# Pairing a minibinder with an exposed strand of a BsuPI domain protein

An exposed β-strand poses a particular chemical problem. Its backbone offers hydrogen bonds, but water can supply those too, so a binder must also accommodate the greasy and charged side chains around it. Here the strand belongs to an intracellular proteinase inhibitor BsuPI domain-containing protein from the Terrabacteria group, and the binder has 64 residues. All structures and binding effects below are model predictions, and experiments might show otherwise.

Target sequence: MSSCQITTAQQEMARGLTFRFDKPEMEVERIAVYPYPDLTRLWVRVQLTSFATPVNIEMTCFDPEGQVVADMLLVEWREPYISLTMHLKKPPQPDAEYTLQVQVERAGKPLAVGEHIFPLTFIDPNQE

Starting binder: RPLPDYPQLAIENIGDEIRIYMRGLDRPRTFDNRDYHIVIELDDGRRASVQIDDGARRAIISPL

Predicted complex (target, then binder):
Amino acid sequence: MSSCQITTAQQEMARGLTFRFDKPEMEVERIAVYPYPDLTRLWVRVQLTSFATPVNIEMTCFDPEGQVVADMLLVEWREPYISLTMHLKKPPQPDAEYTLQVQVERAGKPLAVGEHIFPLTFIDPNQE
Amino acid sequence: RPLPDYPQLAIENIGDEIRIYMRGLDRPRTFDNRDYHIVIELDDGRRASVQIDDGARRAIISPL
Repeated sequence: MSSCQITTAQQEMARGLTFRFDKPEMEVERIAVYPYPDLTRLWVRVQLTSFATPVNIEMTCFDPEGQVVADMLLVEWREPYISLTMHLKKPPQPDAEYTLQVQVERAGKPLAVGEHIFPLTFIDPNQE
Repeated sequence: RPLPDYPQLAIENIGDEIRIYMRGLDRPRTFDNRDYHIVIELDDGRRASVQIDDGARRAIISPL
């Protein structure tokens, strides 16, 4: 189980190229993650391109070692704006770099992917 | 369109359990993460069968 798949994706990201897909019908337009003060919960906000037909949305959070520490599947979702709380499965690593991945699909067909890298740090939104 | 007017579904994996969120439930419901076929009763009395595809991490809602 080599990491060839991961290596290829990492090489594309390492070149600093953020390729939009050919003829993207759907995009993950914005991802914001606000850890709670206890650092065990994440307030997640996602904006998608508006759509008429429901989609499946998978949100997966990875710790600095690449382990899945939170995941949530939104089934036949009809609203392009998402605001919800995800819970970490493992003890938090304060100030470490976490990644939230958002995948949108319909009927098994991938439509969009987004990623957001964030520090696991509580920052009072009123102080910024 | 045969899809009933059921609320949107969210499934959160919390280790050995799954937590299911649906509009029409006053609180999320928790099941063993090995459950593949779950029956949920909404607050308004409607019932839904939720099938979870373990390999694809997908769910299908079917009215009962």

At the start, binder Leu9, Ile11 and Asn13 make backbone hydrogen bonds to target Val75, Leu73 and Asp71, respectively. Binder Ala10 lies against target Met72 and Leu74, binder Glu12 engages target Met72 and His87, and binder Arg57 forms a salt bridge with target Glu58. Every mutation is in the binder, and each candidate is made from, and compared with, the best design so far.

## Candidate 1: I11F and Y21Q

What happens when strand 1 gains an aromatic ring and strand 2 loses one?

Result: Computed binding goes down, and the starting design stays. Ile11 pairs with target Leu73 through its backbone, and Tyr21 grazes target Met72 and His87, but the variant has no reliable placement. Phenylalanine may crowd the paired strands, or the lost tyrosine may matter.

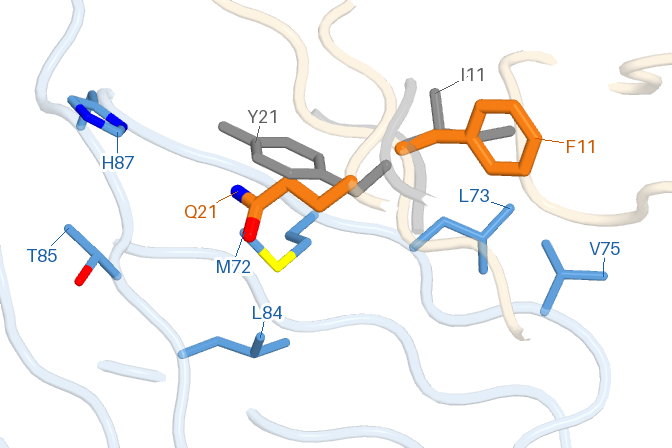
I11F and Y21Q near target Met72, Leu73 and His87, with old side chains gray, new ones orange and target residues blue. The close-ups each come from a single predicted structure, whose polar contacts are dashed; the text follows the consensus of the predictions, so the two can differ.

## Candidate 2: L3K and I11G

How does a lysine in the opening loop fare alongside a glycine in strand 1?

Result: The candidate is less likely to bind, by the model, and is dropped. Its position on the target is uncertain. Leu3 has no lasting contact to lose, which casts suspicion on Gly11: flexible glycine forms strands poorly and could loosen the pairing with target Leu73.

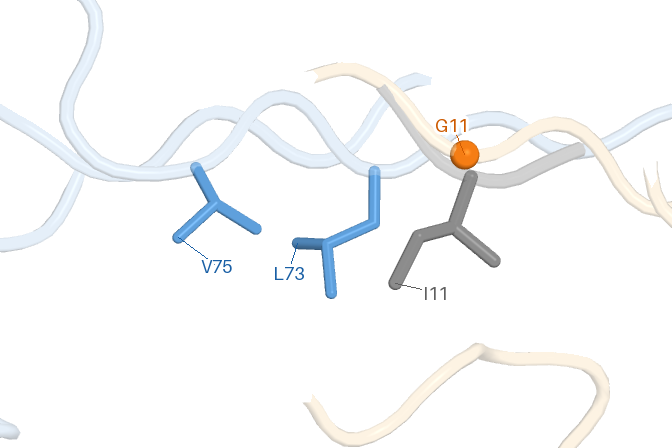
I11G beside target Leu73 and Val75.

## Candidate 3: Q8F and L9F

What do two phenylalanines do at the entrance to strand 1?

Result: Computed binding falls, so neither is kept. Before mutation, Gln8 rests against target Trp77, while Leu9 both pairs with and presses against target Val75. Afterward, the model cannot place the binder with confidence, perhaps because the rigid rings fit poorly here.

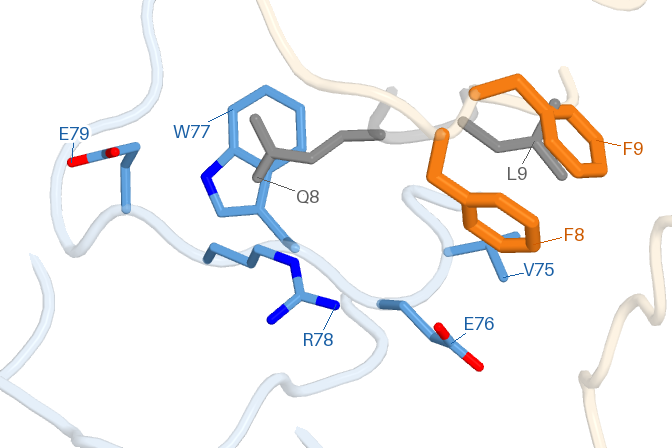
Q8F and L9F near target Val75, Glu76 and Trp77.

## Candidate 4: P7A and I14L

What follows from changing a loop residue on each side of strand 1?

Result: Computed binding goes up sharply, making this the best design so far. Ala7 brushes target Val75, Glu76 and Arg78, where proline has no persistent contact. Leu14 keeps isoleucine's light touch on target Lys89 and also reaches His87, while binder Asn13 settles against target Asp71. Removing proline's backbone constraint may help the strand seat itself, but the two mutations share the credit.

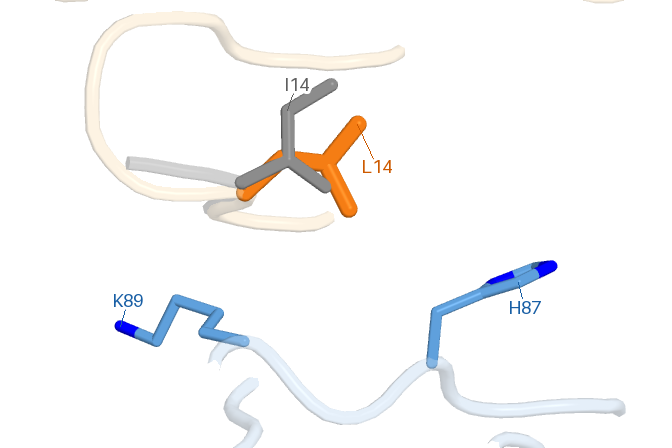
I14L near target His87 and Lys89.

## Candidate 5: A56V, R57K and S62T

What is the effect of three conservative mutations in and just before strand 6?

Result: By the model, this candidate is less likely to bind, and it is set aside. Lys57 only skims target Glu58 and Leu73, losing arginine's salt bridge. Val56 loses alanine's slight contact with target Leu73, and position 62 stays off the interface. Binder Leu14 and Ile61 gain packing, but Gln8 loses a hydrogen bond to target Glu79, and binder Arg46 approaches the like-charged target Arg78. These polar costs may outweigh the gains.

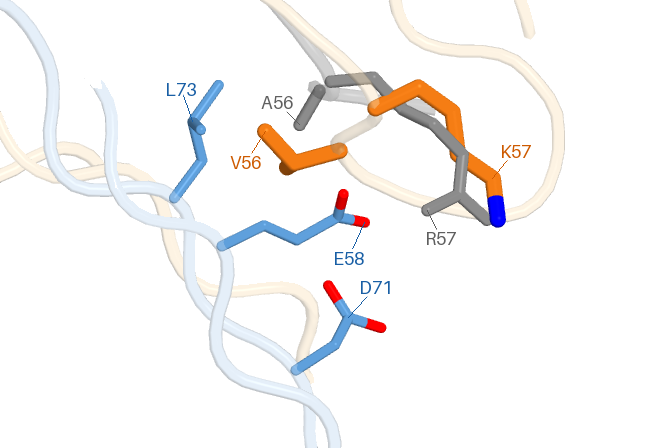
R57K and A56V near target Glu58, Asp71 and Leu73.

## Candidate 6: L9T, A10F and L14Q

How does the design respond to polar residues at 9 and 14, with a ring at 10?

Result: Computed binding drops steeply, and the mutations are discarded. No dependable complex emerges. Ala10 sits against target Met72, Leu74 and Trp77, where phenylalanine may lack room, and threonine offers target Val75 less greasy surface than Leu9 does. Leu14's light contacts are also at stake, so no single cause is established.

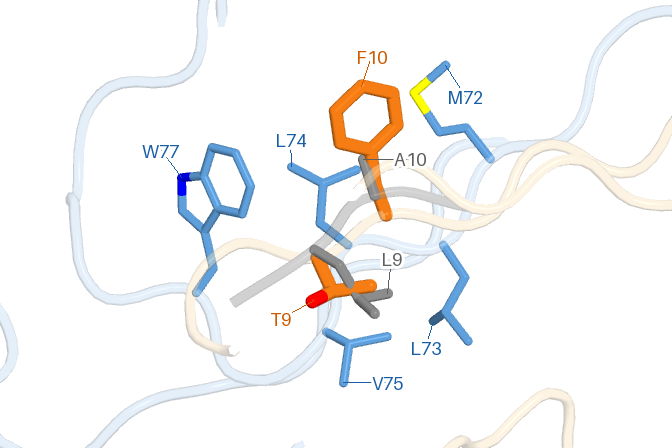
A10F and L9T near target Met72, Leu74, Val75 and Trp77.

## Candidate 7: Y6S, A7V and A56P

What comes of placing serine, valine and proline in the loops?

Result: The model rates the candidate less likely to bind, leaving candidate 4 in place. Val7 loses alanine's faint contacts with target Val75, Glu76 and Arg78, and Pro56 no longer reaches target Leu73. Position 6 has no stable contact either way. Branched valine and rigid proline may restrict the loops' shapes.

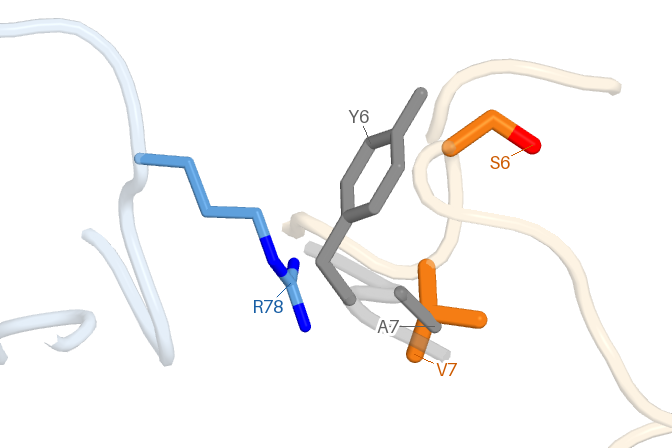
A7V and Y6S near target Arg78.

## Candidate 8: A10R and G15Q

What happens when two very small residues become long and polar?

Result: Computed binding goes down a long way, and neither mutation survives. The binder's placement becomes unreliable. Arginine would bring bulk and charge to the hydrophobic patch of target Met72, Leu74 and Trp77, and like Phe10 it may be too large. Replacing Gly15, which grazes target Lys89, could also strain the loop.

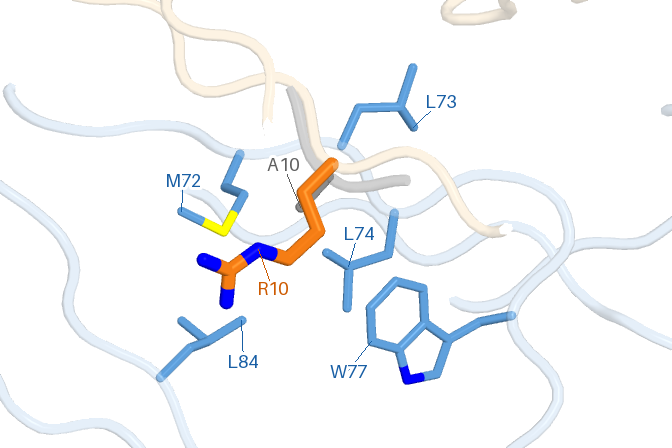
A10R near target Met72, Leu74 and Trp77.

## Candidate 9: Q8V, L9E and L14Y

How does an acid in strand 1 fare, with valine and tyrosine in the flanking loops?

Result: This candidate is far less likely to bind, by the model, and is rejected. No trustworthy arrangement is found. Gln8 hydrogen-bonds to target Glu79 and the backbone of Arg78, which valine's side chain cannot do. Glu9 would put a charge against greasy target Val75, and Tyr14 adds bulk near target His87 and Lys89. Any of these could contribute.

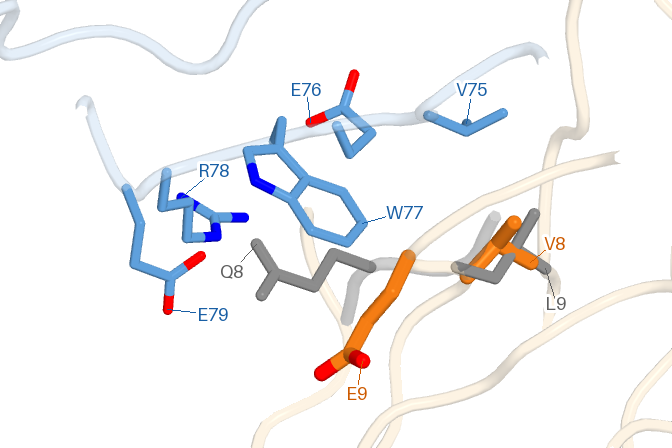
Q8V and L9E, laid onto the earlier design's pose, near target Val75, Trp77, Arg78 and Glu79.

## Candidate 10: A56P and R57K

What do these two mutations do as a pair at the start of strand 6?

Result: Computed binding declines, so candidate 4 stands. Here Lys57 keeps the salt bridge with target Glu58 and lies against that residue, while Pro56 lightly touches target Asp71 and Leu73. The contacts do not explain the decline.

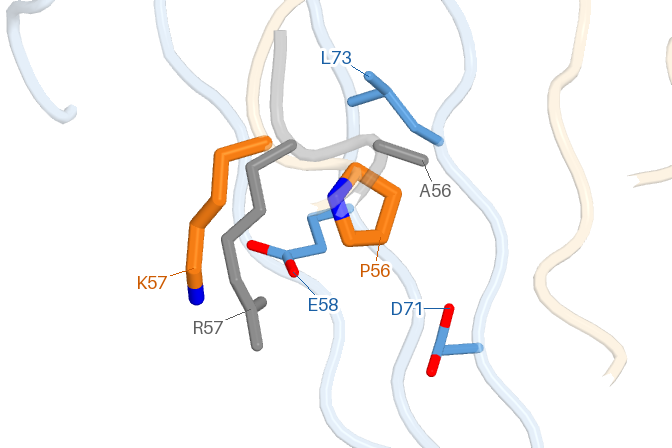
R57K and A56P near target Glu58, Asp71 and Leu73.

## Candidate 11: I11L and E12K

What follows from an isomer swap and a charge reversal within strand 1?

Result: Binding becomes much less likely, by the model, and the pair is dropped. The model finds no convincing position for the binder. Glu12 lies against target Met72 and His87 and hydrogen-bonds to the histidine and its backbone, an arrangement lysine probably cannot reproduce. Leucine also favors strands less than β-branched Ile11, which may disturb the pairing with target Leu73.

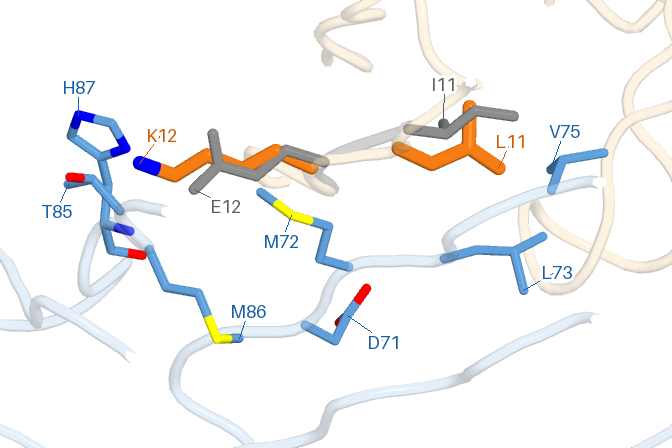
E12K and I11L, laid onto the earlier design's pose, near target Met72, Leu73 and His87.

## Candidate 12: Y6N, L42F and A56G

What is the effect of shrinking two loop residues and enlarging one in strand 4?

Result: Computed binding goes up, and this becomes the best design so far. Positions 6 and 42 have no lasting target contact before or after, and Gly56 brushes target Leu73 as alanine does. Elsewhere, binder Asn13 gains a hydrogen bond to target Lys89 and binder Ile61 meets target Glu76, while binder Ala59 eases away from target Val75. The benefit seems indirect and cannot be assigned to one mutation.

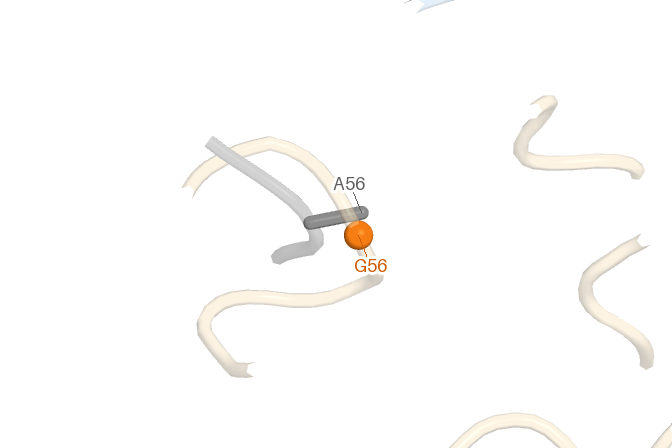
A56G, with no target residue close enough to be drawn.

## Candidate 13: D5N and A7L

What happens when the opening loop loses a charge and gains a larger hydrophobic residue?

Result: There is a large fall in computed binding, so candidate 12 remains. Asn5 preserves the backbone hydrogen bond to target Arg78. Leu7 still grazes target Glu76 and Arg78 but misses Val75, which binder Ala59 again lies against. Such small shifts hardly explain the fall, though losing a negative charge near the arginine might contribute.

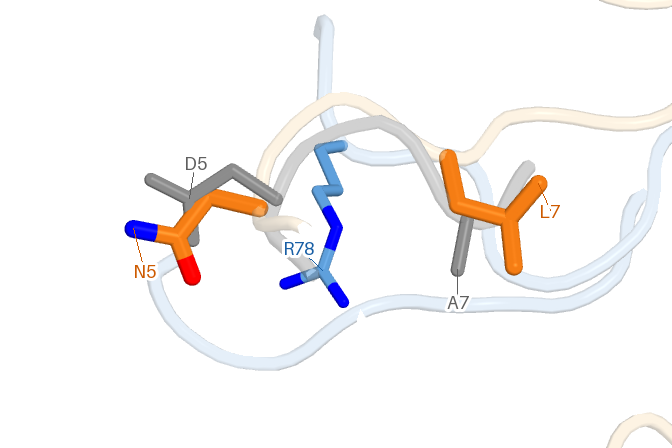
A7L and D5N near target Arg78.

## Candidate 14: L9I and A59Q

How does moving a side-chain branch in strand 1 combine with a glutamine in strand 6?

Result: The candidate is much less likely to bind, by the model, and is not kept. Ile9 retains the backbone bond to target Val75 but loses leucine's packing there. Gln59 loses alanine's light contacts with target Asn56, Leu73 and Val75. The binder shifts, and its Ile40, Phe42 and Asp44 meet target Val75, Glu76 and Arg78, respectively. These gains apparently cannot offset binder Gln8 losing its bond to target Arg78 and binder Asn13 losing its side contacts with target Asp71 and Lys89.

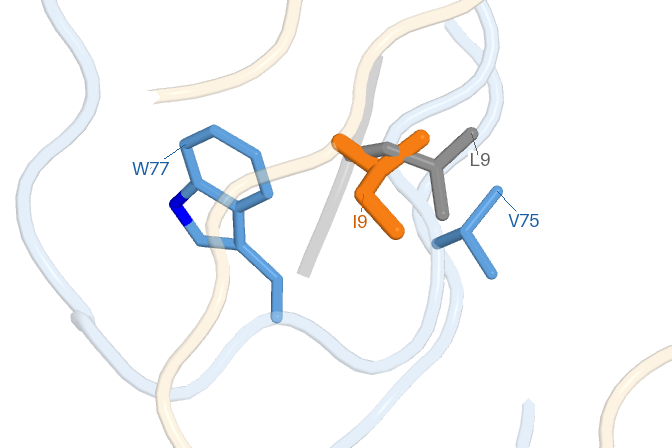
L9I beside target Val75 and Trp77.

## Candidate 15: R27E and D32S

What comes of reversing a loop charge and removing a charge from strand 3?

Result: Computed binding rises, and both mutations join the best design so far. Neither position holds a target contact before or after, although binder Leu3 now rests against target Glu76. The contacts explain little, and an effect on the binder's fold or overall charge is possible.

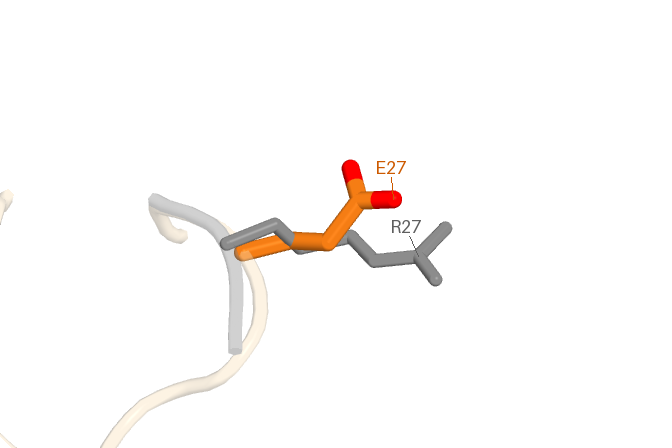
R27E, with no target residue close enough to be drawn.

## Candidate 16: R57K and I61L

What do two like-for-like mutations do in strand 6?

Result: Computed binding goes down heavily, and both are discarded. Arg57 now forms its salt bridge with target Asp71, despite the nearby positive charge of target Lys89. Lys57 loses that bridge and merely skims target Glu58 and Leu73. Leu61 keeps isoleucine's contact with target Val75 but not with Glu76. Either loss could matter.

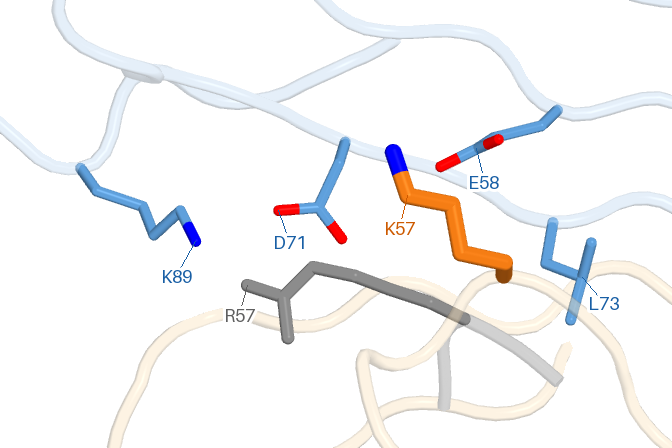
R57K near target Glu58, Asp71, Leu73 and Lys89.

## The best design overall

Candidate 15 is the best, carrying Y6N, P7A, I14L, R27E, D32S, L42F and A56G. Its interface is confidently predicted, and its computed binding is far above that of the start.

Final binder: RPLPDNAQLAIENLGDEIRIYMRGLDEPRTFSNRDYHIVIEFDDGRRASVQIDDGGRRAIISPL

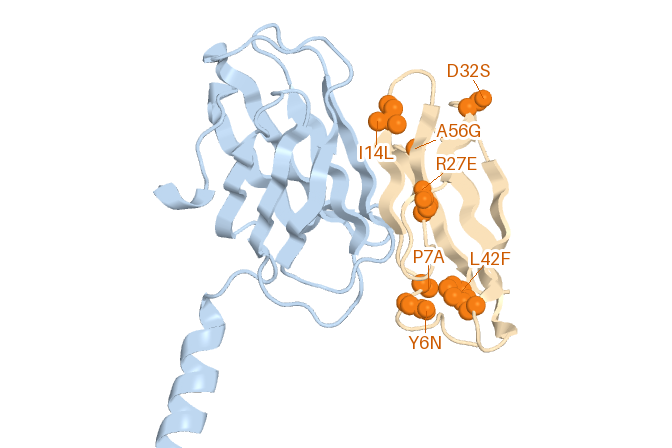
The whole final complex, with the target pale blue, the binder pale orange and side chains that differ from the start as orange spheres.

## What this target wants from a binder

The predictions favor a strand whose residues 9, 11 and 13 pair with the backbone of target Val75, Leu73 and Asp71. Along it, they favor leucine at 9 to cover target Val75, small alanine at 10 against target Met72, β-branched isoleucine at 11, and glutamate at 12 to hydrogen-bond with target His87.

Around that strand, they favor polar partners: binder Gln8 for target Arg78 and Glu79, binder Asn13 for target Lys89, binder Arg23 for target Glu79, and binder Arg57 for target Asp71 or Glu58. Binder Ile61 adds packing against target Val75 and Glu76, and small residues appear to suit loop positions 7 and 56.

The predictions argue against bulk at 10, charge at 9, a positive residue at 12, lysine at 57, and even isomer swaps at 9 and 11. Because every candidate combines mutations, each of these preferences remains an inference.